Student: A tyrosine in a loop, with a proline, a glycine and a phenylalanine following it, marks this site on a DJ-1 family protein from Campylobacter.

The target sequence is: MANVAVILAQGFEEIEAISVIDVLRRGGVNVLALGLDGLEIKGAHGLSVMADGLFEKTDFGQIDMIILPGGLPGADNLAKNTRLKELLADFNAKGKKLGAICAAPMVLGRAGTISGAYTCYPGFESQVSQDAPSQDNVVTNMNITTSRGPATAMEFALACLSELTSKQNADEIAKGLLFNK

The starting design, a helical minibinder of 69 residues, is: SARERARRRFRRLLPELVELYKNGGSKEEIAAVERQIIEIFEAADDELVVEMFYEYDRKVGAQVALNEQ

Co-folded model of the target and the binder:
Amino acid sequence: MANVAVILAQGFEEIEAISVIDVLRRGGVNVLALGLDGLEIKGAHGLSVMADGLFEKTDFGQIDMIILPGGLPGADNLAKNTRLKELLADFNAKGKKLGAICAAPMVLGRAGTISGAYTCYPGFESQVSQDAPSQDNVVTNMNITTSRGPATAMEFALACLSELTSKQNADEIAKGLLFNK
Amino acid sequence: SARERARRRFRRLLPELVELYKNGGSKEEIAAVERQIIEIFEAADDELVVEMFYEYDRKVGAQVALNEQ
């Protein structure tokens, strides 16, 4: 069973975070929704959630993938956290999986983890990489999966599920969600 | 106030960025404007960022979608 940490900062994008958490759990993944700076996290559009635990108290040794929802100021708050930056670099050095969507790929870029193909929300490319982004809705390059924004969140979640389990499992979950490609 | 100066600077830069996307500006020109906008987002309080990014996604997102058709 794969273990995933989804890191929630104040100002996170609600569509992106909930889609990832919901879809991965449907797919049999063990998902921890971790609060960056507390257990009650308010999204960018006012929806508050209670996290499963605190980022600072979590042992990442058993975590297979870290996923960063976007949103502003959510992505800014993720980018400011030096412990997260160090953890992302360590995950990447070990070839462990990373995911980020919308503005959050800039967090991966600033941690030095992005090389080669990626995507992000338009206007954040210079923070992610010197390379031009893909225009694809979701890009998986080696251990890193990136996506563009709220409307691509379902595709992003299914791509992460595919990387963590199998394409067959992700396709089965997509059918149950009534996802049409 | 600092909030009003940030909002005014953002509203001046945003049309410049949209125009660059619309007319196929160079990567260097686009990146330069993007960095300035991101600096504004990083300096502003959370509530102002939500307001400005909403305006950002309505204009930049729409223009990029048109370009990709």

What kind of evidence do we have?

Tutor: Both the complexes and the binding outcomes drawn from them are computed, not measured. Each variant is compared with the parent sequence, meaning the best design up to that point.

Student: Does D57L, in the binder's third helix, do anything to binding at all?

Tutor: Yes, it is predicted to weaken it greatly. Binder D57 rests against that loop tyrosine, target Y121, whereas the leucine variant has no reliable placement on the target. Leucine might seem a natural partner for a ring, but tyrosine also carries a hydroxyl, and this spot may prefer a polar neighbour.

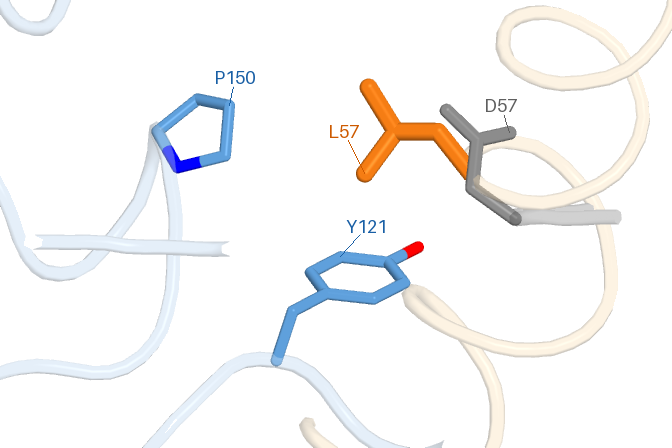
D57L beside target Y121 and P150, with the old side chain in gray, the new one in orange and target residues in blue. These views use one predicted model apiece and draw its polar contacts as dashes; the discussion ignores those that don't recur across predictions.

Student: Does Y21L, in the first helix, gain or lose affinity?

Tutor: Neither; predicted affinity is about the same, so the parent sequence stays. Binder Y21 only grazes target P122, G123 and E125, and leucine makes no lasting contact. There is probably little to lose here.

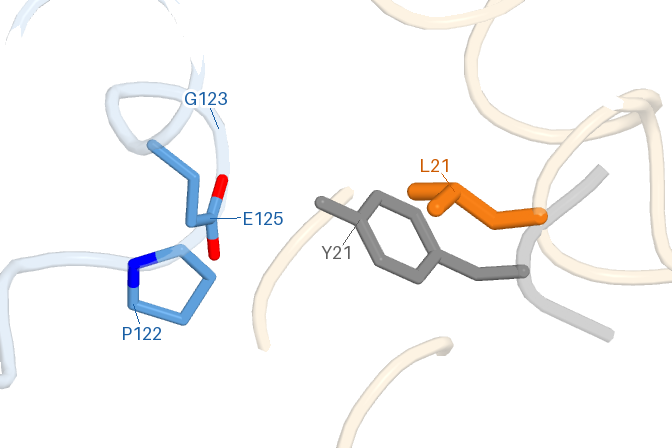
Y21L with target P122, G123 and E125.

Student: Would V49M leave the binder holding the target any differently?

Tutor: Yes, more weakly, by prediction. From the third helix, binder V49 nestles against target L72 and P73. With methionine, the binding arrangement becomes uncertain. Both residues are hydrophobic, so the trouble may be the longer chain.

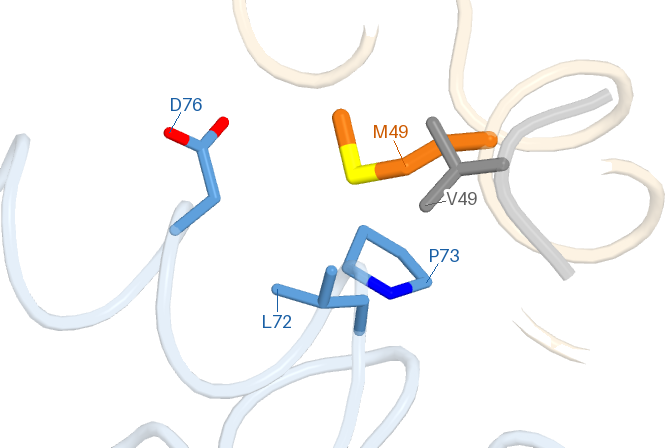
V49M with target L72, P73 and D76.

Student: After G61V, does the binder bind more or less avidly?

Tutor: Less avidly, the modelling suggests. Binder G61, also in the third helix, just brushes target Y121, and the valine variant cannot be placed with confidence. A branched side chain could crowd the tyrosine where glycine leaves room.

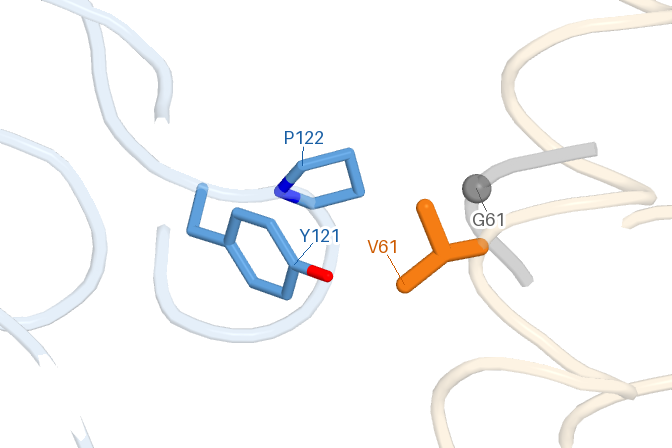
G61V with target Y121 and P122.

Student: Does F41N, in the second helix, affect binding?

Tutor: Yes, computed binding falls sharply. Binder F41 lies against target L72, and no dependable complex emerges with asparagine. A small polar amide is presumably a poor replacement for a ring covering a leucine.

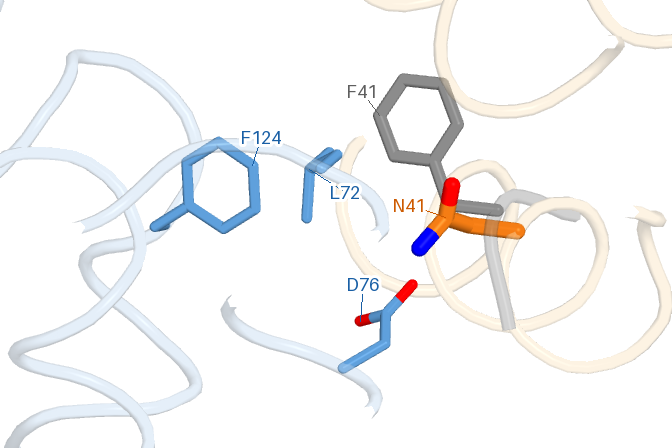
F41N laid onto the parent sequence's pose, with target L72, D76 and F124.

Student: And does F41Y gain or lose affinity?

Tutor: It loses predicted affinity, though less than F41N does. Tyrosine retains the ring that meets target L72, yet this variant's position is also unresolved. Together, the substitutions suggest that polar groups are unwelcome here, perhaps because they must shed water to fit.

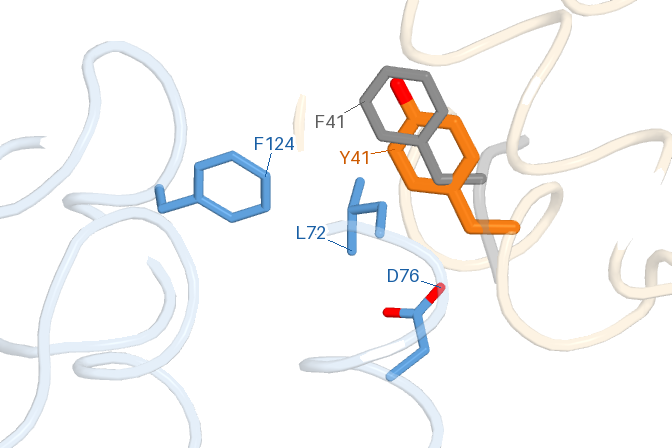
F41Y with target L72, D76 and F124.

Student: Would Y56W bind any differently from the parent sequence?

Tutor: Yes, it is expected to bind far more weakly. Binder Y56, in the third helix, leans on target Y121 and hydrogen bonds to the backbone of target P122. Tryptophan yields no trustworthy arrangement. It is bulkier and lacks the hydroxyl, so it probably cannot reproduce that combination.

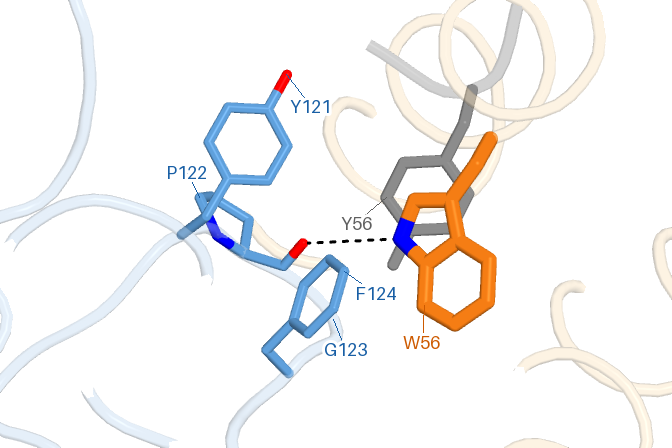
Y56W with target Y121, P122, G123 and F124.

Student: With V49L, is binding more or less avid?

Tutor: Much less avid, in the prediction. The valine's fit against target L72 and P73 gives way to an ill-defined complex. Leucine and methionine both reach farther than valine and both do worse, which suggests that space is tight.

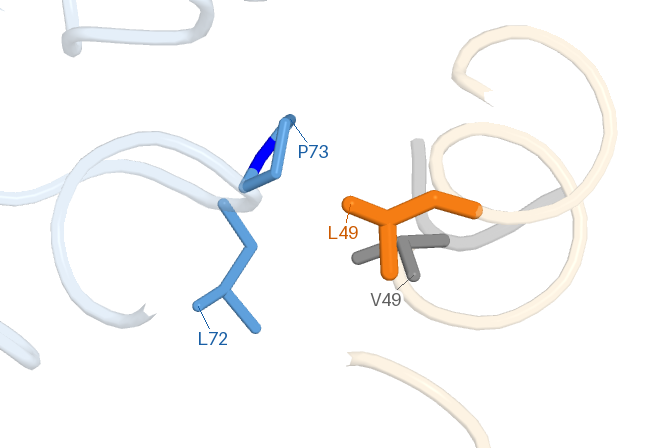
V49L with target L72 and P73.

Student: Does F53R do anything to binding?

Tutor: Yes, it weakens modelled binding severely. Binder F53 reaches from the third helix to target L72, Y121 and F124, spanning separate loops. The arginine variant has no convincing placement, plausibly because it brings a charge into a largely hydrophobic patch.

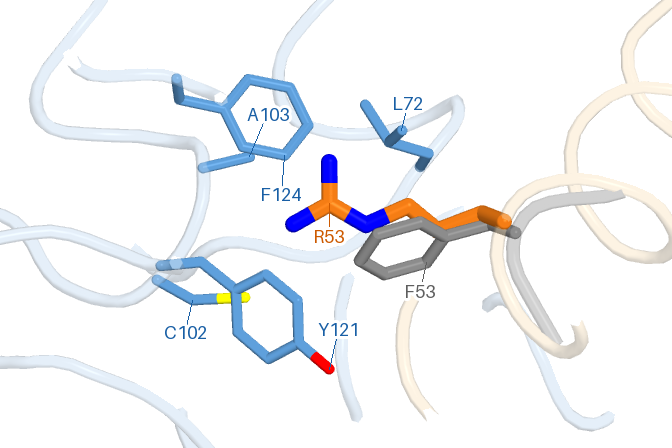
F53R laid onto the parent sequence's pose, with target L72, C102, Y121 and F124.

Student: Does the D46L variant gain or lose affinity?

Tutor: It is predicted to lose a great deal. Binder D46, early in the third helix, touches target P73, and with leucine the contacts cannot be read reliably. The proline contact alone doesn't explain the loss. Aspartate often stabilizes the beginning of a helix, so its role may be structural.

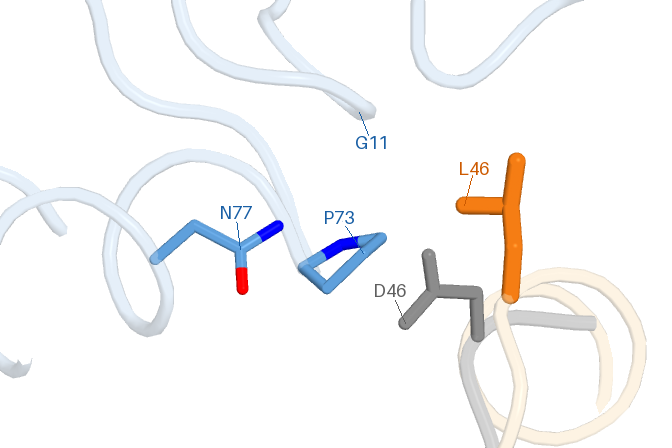
D46L with target G11, P73 and N77.

Student: Would K27R, in the second helix, make the binder bind any differently?

Tutor: Yes, more strongly, according to the prediction. Binder K27 only skims target Q130, D131 and A132. Arginine hydrogen bonds to the backbones of Q130 and D131 and settles against A132. The charge is unchanged, so the gain likely comes from its longer reach and broad, hydrogen-donating tip. K27R joins the parent sequence.

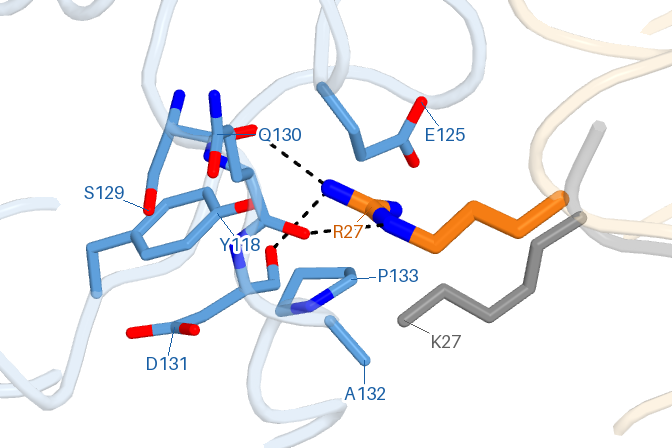
K27R with target residues including Q130, D131 and A132.

Student: After R35Y, does it bind more or less avidly?

Tutor: Apparently neither; computed binding looks unchanged. At this second-helix position, arginine and tyrosine alike make only glancing contact with target S126 and Q127, which may be why the exchange matters so little. The parent sequence keeps R35.

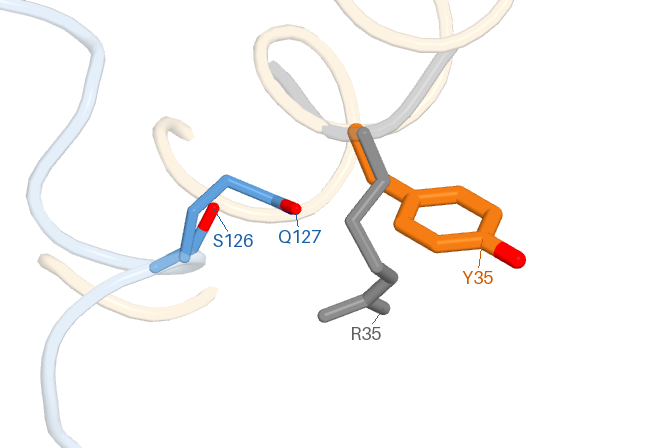
R35Y with target S126 and Q127.

Student: Does D57Q have any effect on binding?

Tutor: Yes, it is predicted to strengthen it greatly. Glutamine sits against target Y121 as aspartate does, and binder V50 regains a contact with target A44 that the starting design also has. Those contacts hardly explain so large a gain. Given the leucine result, a reasonable inference is that this position suits a polar but uncharged side chain. D57Q is carried forward alongside K27R.

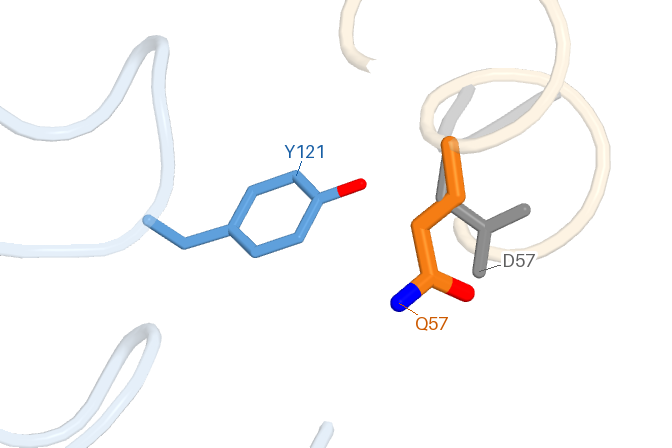
D57Q with target Y121.

Student: Against that parent sequence, does Y56M gain or lose affinity?

Tutor: It loses modelled affinity. Methionine touches target G123 but gives up the tyrosine's contact with target Y121 and its hydrogen bond to P122. Elsewhere, binder E34 gains a hydrogen bond to the backbone of target S126, while binder E68 loses touch with target Q135. The new contacts apparently don't make up for the lost ones.

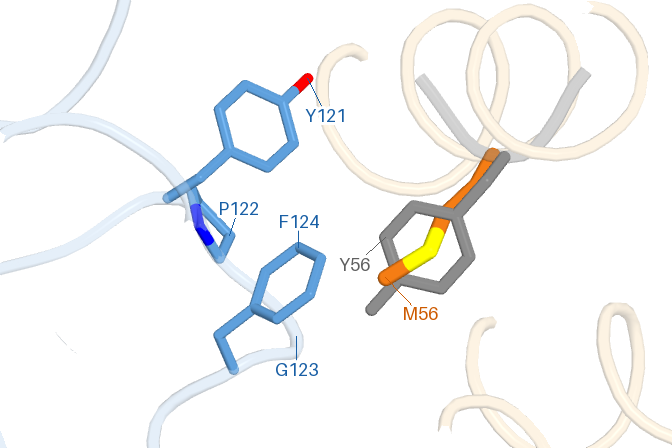
Y56M with target Y121, P122, G123 and F124.

Student: Would E68Y change how well the binder holds on?

Tutor: Yes, it is expected to hold far more weakly. Binder E68, at the end of the third helix, forms a salt bridge with target R148 and contacts target Q135. The tyrosine variant leaves the whole placement in doubt. Losing the negative charge opposite the arginine is a likely cause.

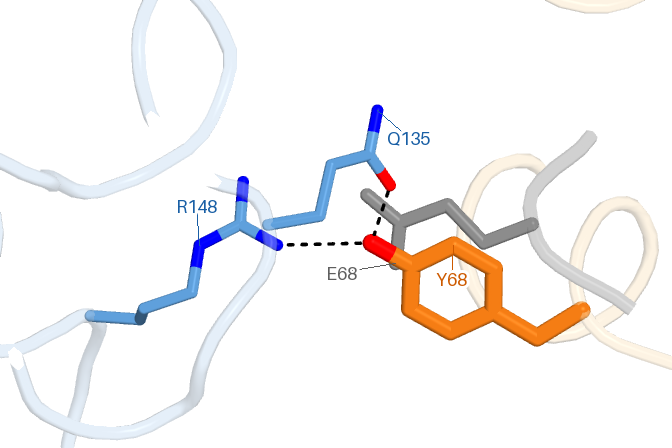
E68Y with target Q135 and R148.

Student: After E34S, in the second helix, is binding more or less avid?

Tutor: Far more avid, the prediction indicates. Binder E34 touches target G123 and hydrogen bonds to target S126, but it puts a negative charge near target E125. Serine stays against G123 and hydrogen bonds to its backbone. Binder Y56 also gains contact with target F124, although binder R27 loses its bond to target D131 and binder E68 parts from target Q135. Removing the repulsion and allowing a closer fit probably outweigh those losses. E34S enters the parent sequence.

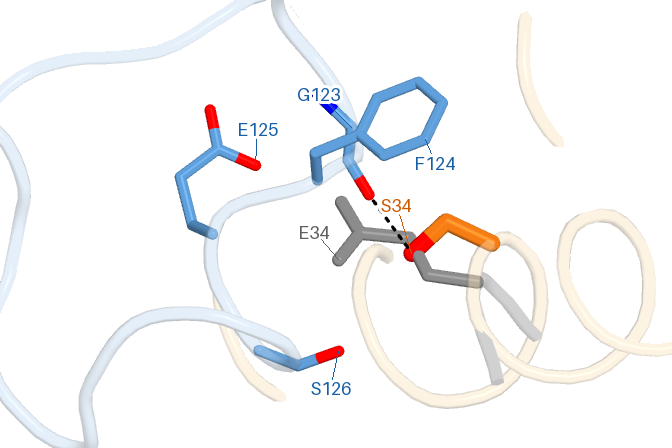
E34S with target G123, F124, E125 and S126.

Student: Does Y56V do anything to binding?

Tutor: Yes, predicted binding becomes much weaker. Binder Y56 now meets target Y121 and F124 while bonding to the P122 backbone, whereas valine scarcely reaches Y121. Binder F41 also loses contact with target F124, so the tyrosine may help organize the surrounding cluster of rings.

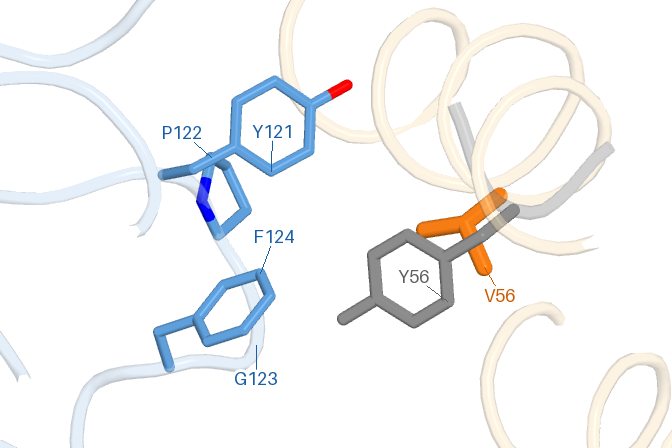
Y56V with target Y121, P122, G123 and F124.

Student: Which design comes out best overall?

Tutor: K27R/E34S/D57Q, which is predicted to bind far better than the starting design and has a confidently modelled interface.

Its sequence is: SARERARRRFRRLLPELVELYKNGGSREEIAAVSRQIIEIFEAADDELVVEMFYEYQRKVGAQVALNEQ

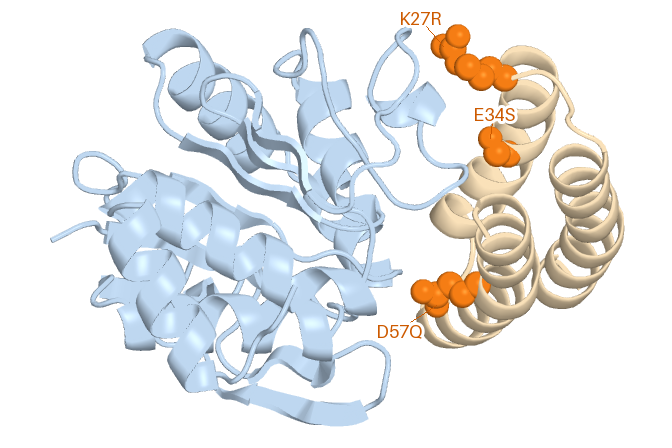
The whole complex, with the target in pale blue, the binder in pale orange and the K27R/E34S/D57Q side chains as orange spheres.

Student: So what does this target want from a binder?

Tutor: The predictions favor a closely fitted hydrophobic centre over target L72, P73, Y121 and F124. On the binder, that means phenylalanines at 41 and 53, a compact valine at 49, and a tyrosine at 56 that supplies both a ring and a hydrogen bond.

Around that centre, they favor particular polar residues: arginine at 27 and serine at 34 to bond with the target's backbone, neutral glutamine at 57 beside target Y121, and glutamate at 68 opposite target R148. Binder D46 and G61 are best kept, though each is compared with only one alternative, while positions 21 and 35 each tolerate the substitution tried.

They disfavor polar or charged replacements for the central phenylalanines, longer side chains at 49, added bulk at 61, leucine at 46 or 57, any of the replacements tried for binder Y56, and, it appears, a negative charge next to target E125.